Designing a minibinder for pantetheine-phosphate adenylyltransferase

The target is an archaeal pantetheine-phosphate adenylyltransferase, an enzyme of coenzyme A biosynthesis. The site consists of a hydrophobic strand and the helices and loops around it.

The target sequence, which may be one domain of the protein: MAQIDFYKKYFILLKILENRMPLSLVGMGGTFDHLHDGHRYLIETALSLSHKVVIGLTIQEMLKRKNFASKIESYEIRKNNLENFISSITDLNRVKIIELDNPYGPPIDDPEYEGIVVSQETYKGAFKINEIRAEKGFNPLIIIIIPMIMGEKNQRLSSTVIREKL

The starting binder, 72 residues long: MKLQKIIIIDPDPEGEEPFIPLVEVKGNKAINRFNNPEKSEKILELALKILKEEFGIDKEEDITIYKSLLEQ

Every structure and outcome described here comes from computation, and none has been measured.

At the start, the binder's first strand pairs with the target's strand, with binder K5, I7 and I9 making backbone hydrogen bonds to target I143 and I145. The binder's helix lies against target Y123, K124 and F127. Each variant makes substitutions in the parent, meaning the best binder so far, and is compared with it.

Q: Determine whether predicted binding rises after D10→F.

A: No, it falls sharply. Binder D10, on the first strand, has no steady target contact, yet with phenylalanine the binder cannot be placed reliably. Trading a small charged group for a large ring may disturb the strand, but the contacts offer no explanation. We keep the starting design.

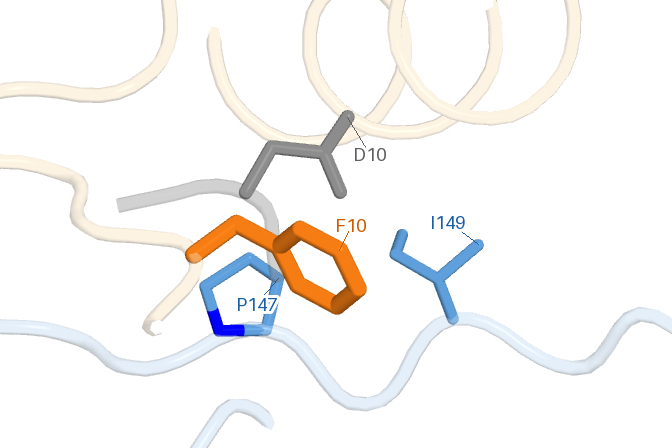
D10→F near target P147 and I149, with the old side chain in gray, the new one in orange and target residues in blue. Throughout, dashed lines are the polar contacts of just the one model drawn; only those that persist from model to model count as bonds in the text.

Q: True or false: the I43→F variant would outperform the parent in predicted binding.

A: True, it is predicted to outperform it. Binder I43, in the helix, only grazes target P147, whereas phenylalanine rests against it. Aromatic rings stack well on proline, and the longer reach probably helps. Binder P18 also gains contact with target K9. This variant becomes the parent.

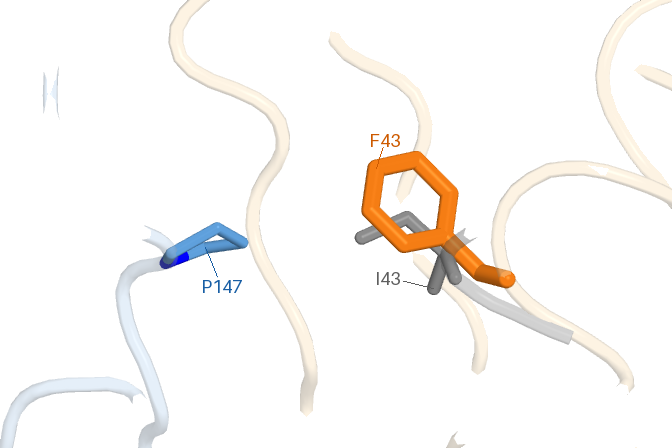
I43→F beside target P147.

Q: Is the variant with N32→L and L70→F predicted to strengthen or weaken binding?

A: It is predicted to strengthen it. Binder position 32, on the third strand, has no steady target contact either way. In a binder loop, L70 only brushes target K15, while F70 settles against it, plausibly along the lysine's hydrocarbon stem. Binder I9 gains target K9 and Y41, and binder I20 also reaches target K9. We cannot divide the credit, and both substitutions carry forward.

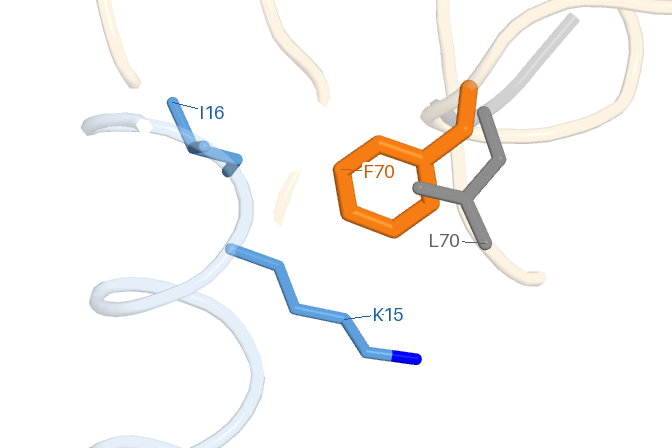
L70→F with target K15 and I16.

Q: Does F43→I together with E54→Q reduce predicted binding?

A: Yes, it reduces it greatly. In this parent, binder F43 no longer has a steady contact, and isoleucine makes none. Binder E54, in the helix, forms a salt bridge with target K124 and leans on F127. The neutral glutamine instead meets target Y41 and T45, with the binder in a different pose. The lost charge is a suspect, though two things have changed. The parent stays.

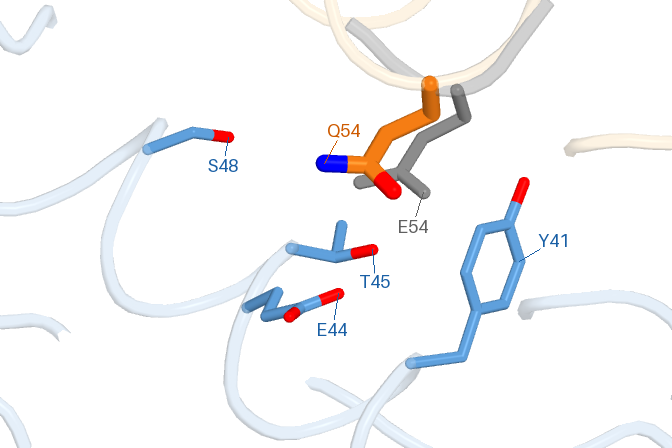
E54→Q with target Y41, E44, T45 and S48, the parent laid onto the variant's pose.

Q: Could E54→Q alone weaken the modelled interaction?

A: Yes, it likely weakens it severely, and no dependable pose emerges. Glutamine is about the size of glutamate but cannot form a salt bridge with target K124, which suggests that the charge helps position this parent. We discard the variant.

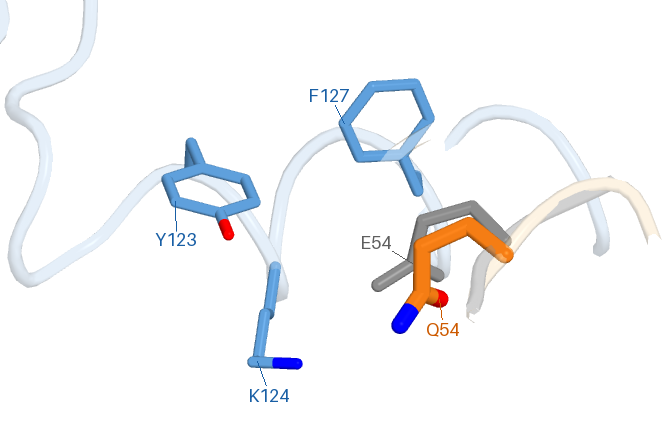
E54→Q laid onto the parent's pose, with target Y123, K124 and F127.

Q: Determine whether predicted binding rises after E54→A.

A: No, it falls, though less than with glutamine. Alanine still touches target F127 but gives up the bridge to K124. Binder I7 loses target I144 and binder I9 loses target K9 and Y41, while binder L69 gains target I12. Perhaps a small nonpolar group suits the neighbouring ring better than an amide does. The parent keeps its glutamate.

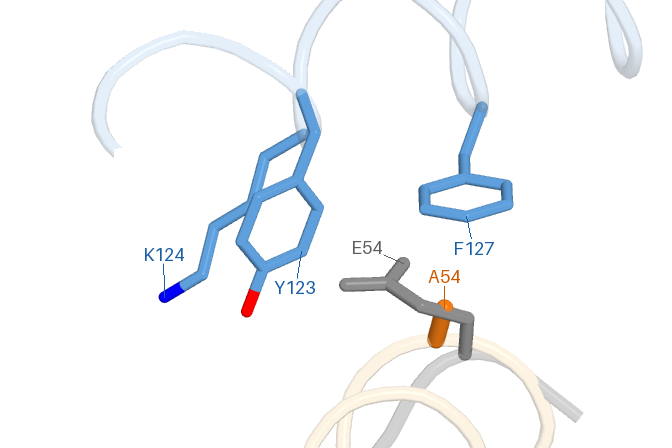
E54→A with target Y123, K124 and F127.

Q: True or false: the variant with I7→L, I20→K, L46→I and L69→A would outperform the parent in predicted binding.

A: False, it is predicted to underperform badly. Binder I7 nestles among target L13, I16, L17, I142 and I144. Leucine preserves the backbone bonds but packs only against target I16. Binder K20 leaves target K9 and I12 for L17 and a hydrogen bond to N19, binder I46 loses target Y123, and binder A69 moves from target I16 to L17. The pose shifts. Side-chain shape may matter as much as hydrophobicity, but no single substitution can be blamed, and none is kept.

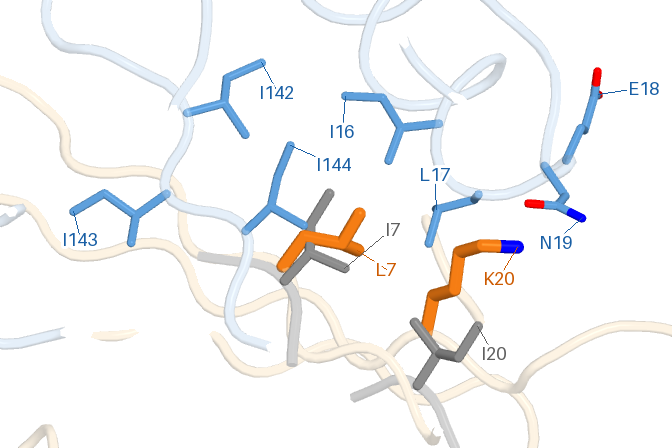
I7→L and I20→K with target I16, L17, N19, I142 and I144.

Q: Is the variant with P18→Q and E54→F predicted to strengthen or weaken binding?

A: It is predicted to weaken it greatly, leaving no trustworthy pose. Binder P18, a rigid loop residue, lies against target D5, K8 and K9, and glutamine may loosen that loop. Phenylalanine cannot replace the charge pairing with target K124. Either could be responsible, and the parent stands.

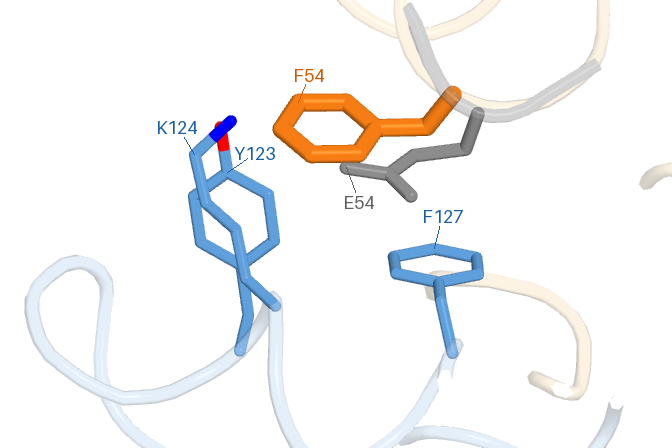
E54→F laid onto the parent's pose, with target Y123, K124 and F127.

Q: Does I8→K together with L69→P reduce predicted binding?

A: Yes, by a wide margin. Binder I8 packs against target P147, while lysine only skims I145 and P147. Binder P69 keeps target I16 and adds I12, but binder I7 and I9 both lose some packing. A charge probably fits poorly beside this hydrophobic strand, although the proline may contribute. Neither is retained.

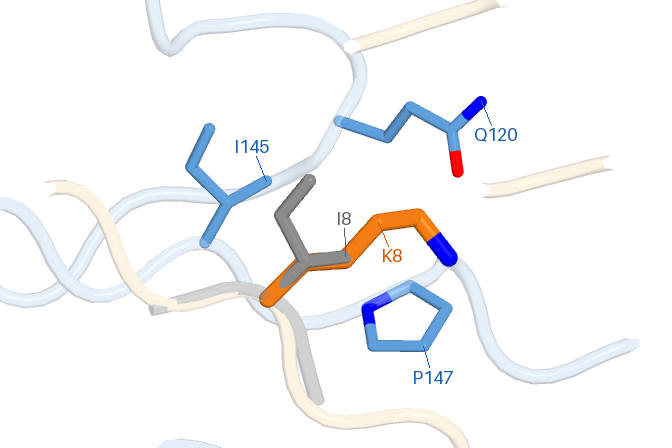
I8→K with target Q120, I145 and P147.

Q: Could K2→Y, Q4→N, I6→F and E17→Y together weaken the modelled interaction?

A: Yes, they likely weaken it. Binder Y2 touches target A134, giving up lysine's hydrogen bond to target N139 and its contact with P140. The shorter binder N4 still bonds to target N130 but also loses P140. Binder F6 keeps isoleucine's partners, while binder Y17 lets go of target K8 and I12. Several modest losses may add up. The parent is unchanged.

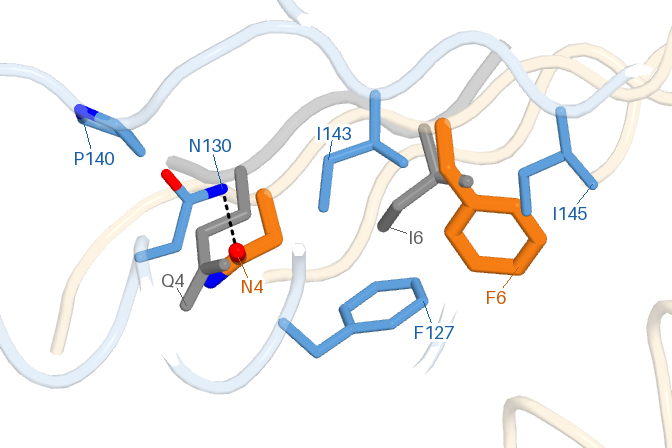
I6→F and Q4→N with target F127, N130, P140, I143 and I145.

Q: Determine whether predicted binding rises after E54→P.

A: No, it falls steeply. Like alanine, proline keeps target F127 and loses the bridge to K124. It also lacks the backbone hydrogen that a helix uses for bonding, which may explain the larger fall. Binder I7 and I9 shed some contacts too. We stay with the parent.

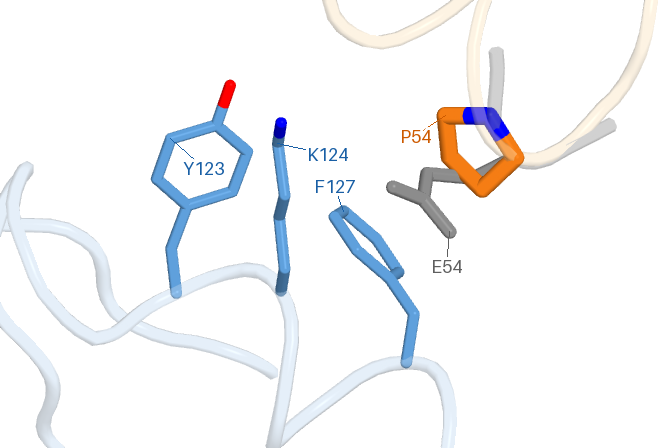
E54→P with target Y123, K124 and F127.

Q: True or false: the variant with P21→V, I31→T, F43→I and D58→E would outperform the parent in predicted binding.

A: True, it is expected to outperform it. The direct contacts do not tell us why: binder I43 grazes target P147, and the other substituted residues have no steady contact. Valine suits a strand better than proline, so the binder's second strand may benefit, but that is untested alone. Elsewhere, binder I8 gains target I145, binder F70 gains target I16, and binder G15 forms a backbone hydrogen bond with target D5, while some other packing is lost. This is the new parent.

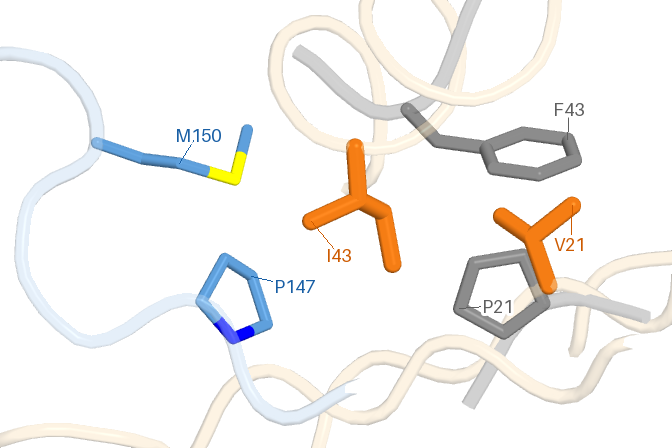
F43→I and P21→V, shown with target P147 and M150.

Q: Is the E54→I variant predicted to strengthen or weaken binding?

A: Neither; predicted binding stays about the same. In this parent, binder E54 touches target F127 without the salt bridge, so there may be less to lose. Isoleucine, however, lies against target Y41, E44, T45 and S48 in a different pose, so the tie does not show that it fits the original spot. The parent remains.

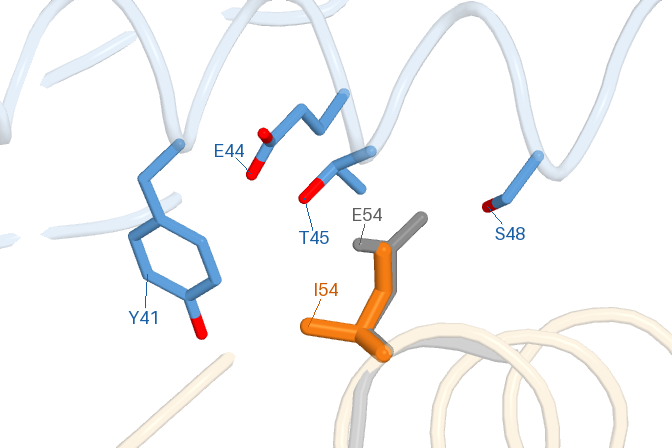
E54→I with target Y41, E44, T45 and S48, the parent laid onto the variant's pose.

Q: Does combining K5→A, I8→M, P13→G and N35→Q reduce predicted binding?

A: Yes, it reduces it. The pose shifts, and binder position 5 loses its backbone bond to target I143. Binder I8 rests on target I145 and P147, whereas the more flexible methionine merely brushes I145. Binder loop positions 13 and 35 have little contact to lose. Looser strand pairing is a plausible cause, and we keep none of these substitutions.

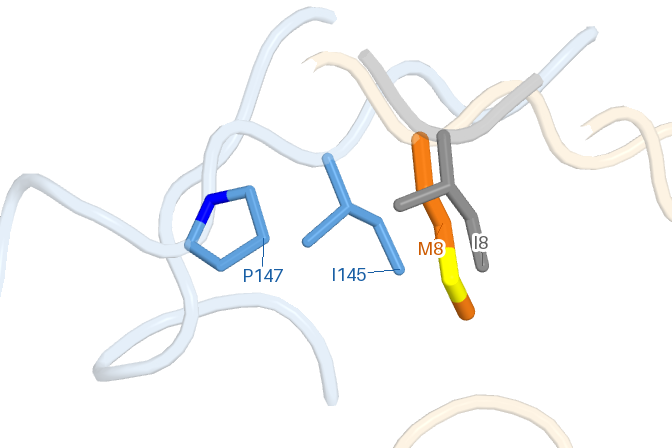
I8→M with target I145 and P147.

Q: Could D10→F, E16→K, I43→V and F70→E together weaken the modelled interaction?

A: Unlikely; it should stay similar. Binder D10 now has a salt bridge with target R156, which phenylalanine trades for packing against P147. Binder position 70 makes the opposite trade, from packing against target K15 and I16 to a salt bridge with K15. Binder positions 16 and 43 lose only faint contacts. Gains and losses may cancel. Notice that D10→F, so costly alone in the starting design, is tolerated in this setting. The parent holds.

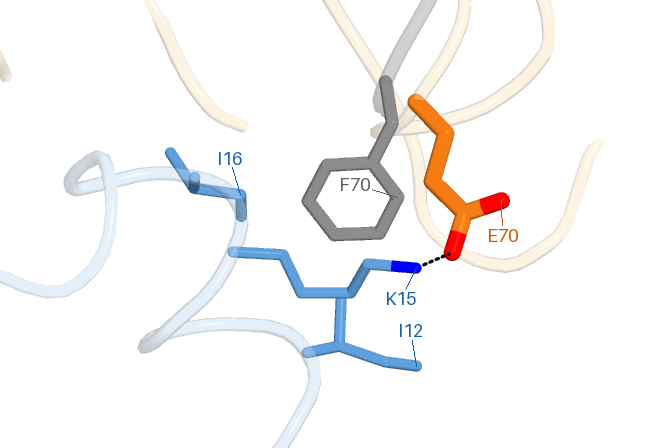
F70→E with target I12, K15 and I16.

Q: Determine whether predicted binding rises after P11→N and E53→F.

A: No, it falls. Binder P11, just past the first strand, sits against target Y41 and I146, and its backbone bonds to target K153. Binder E53, in the helix, forms a salt bridge with target K124. The variant adopts another pose, with asparagine on target P140 and phenylalanine on target S48. Either original residue may help fix the orientation, and both stay.

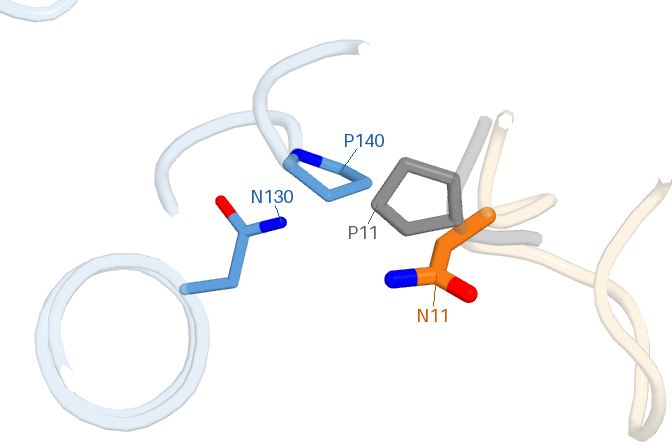
P11→N with target N130 and P140, the parent laid onto the variant's pose.

Q: True or false: the variant with I6→P, P11→I, P13→D and F55→Y would outperform the parent in predicted binding.

A: False, it is predicted to fall far short, with no reliable placement. Binder I6 packs against target F127, I143 and I145, and proline there could distort the pairing strand. Replacing binder P11 and P13 may slacken the following loop, while binder Y55 adds a hydroxyl to a ring that meets target F127. These effects cannot be separated, and the variant is dropped.

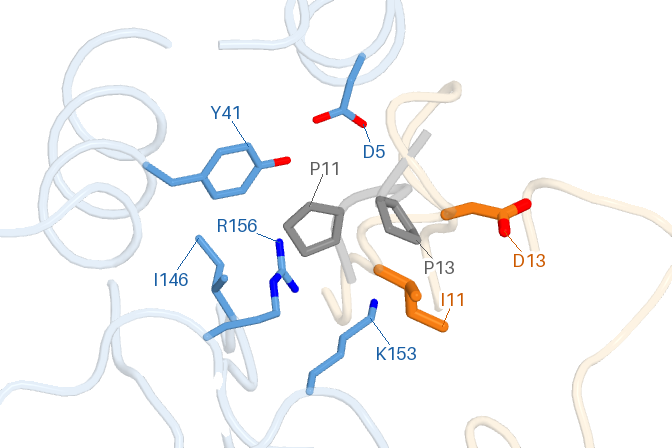
P11→I and P13→D laid onto the parent's pose, with target D5, Y41, I146, K153 and R156.

The best design overall therefore carries P21→V, I31→T, N32→L, D58→E and L70→F, with binder position 43 back at isoleucine. Its predicted binding is far better than the starting design's, and its interface is modelled with confidence.

Its sequence: MKLQKIIIIDPDPEGEEPFIVLVEVKGNKATLRFNNPEKSEKILELALKILKEEFGIEKEEDITIYKSLFEQ

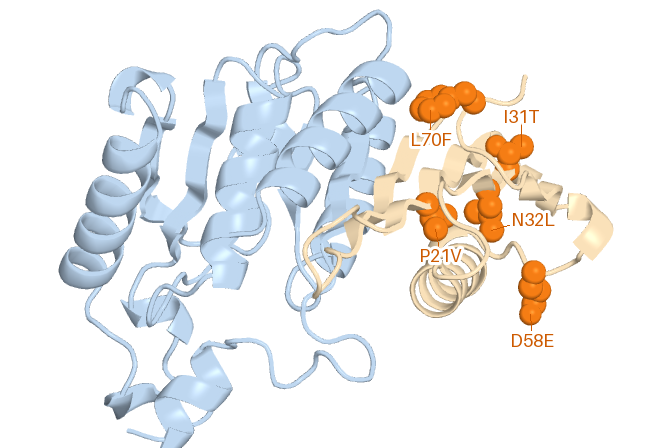
The final complex, with the target in pale blue, the binder in pale orange and side chains that differ from the start as orange spheres.

What does this target want from a binder? The predictions favor a strand that pairs with target I143 and I145 and presents branched hydrophobic side chains, here isoleucines at binder positions 6 to 9. At one end, polar binder K2 and Q4 hydrogen-bond to target N139 and N130. At the other, binder D10 pairs with target R156, and binder P11 rests on target Y41 and I146.

On one flank, they favor hydrophobic binder L46, I50 and F55 over target Y123 and F127, with glutamates at binder positions 53 and 54 near target K124. On the other, binder I20 and L22 cover target I12 and I16, and binder F70 meets target K15 and I16, though glutamate there is tolerated in one combination.

The predictions disfavor replacing binder E54 while it holds a salt bridge. With less certainty, since the substitutions come in groups, they also disfavor charge or proline in the strand's hydrophobic stretch and removal of the binder's loop prolines at 11, 13 and 18. Because the same substitution can fare differently as its surroundings change, each preference needs checking again in a new parent.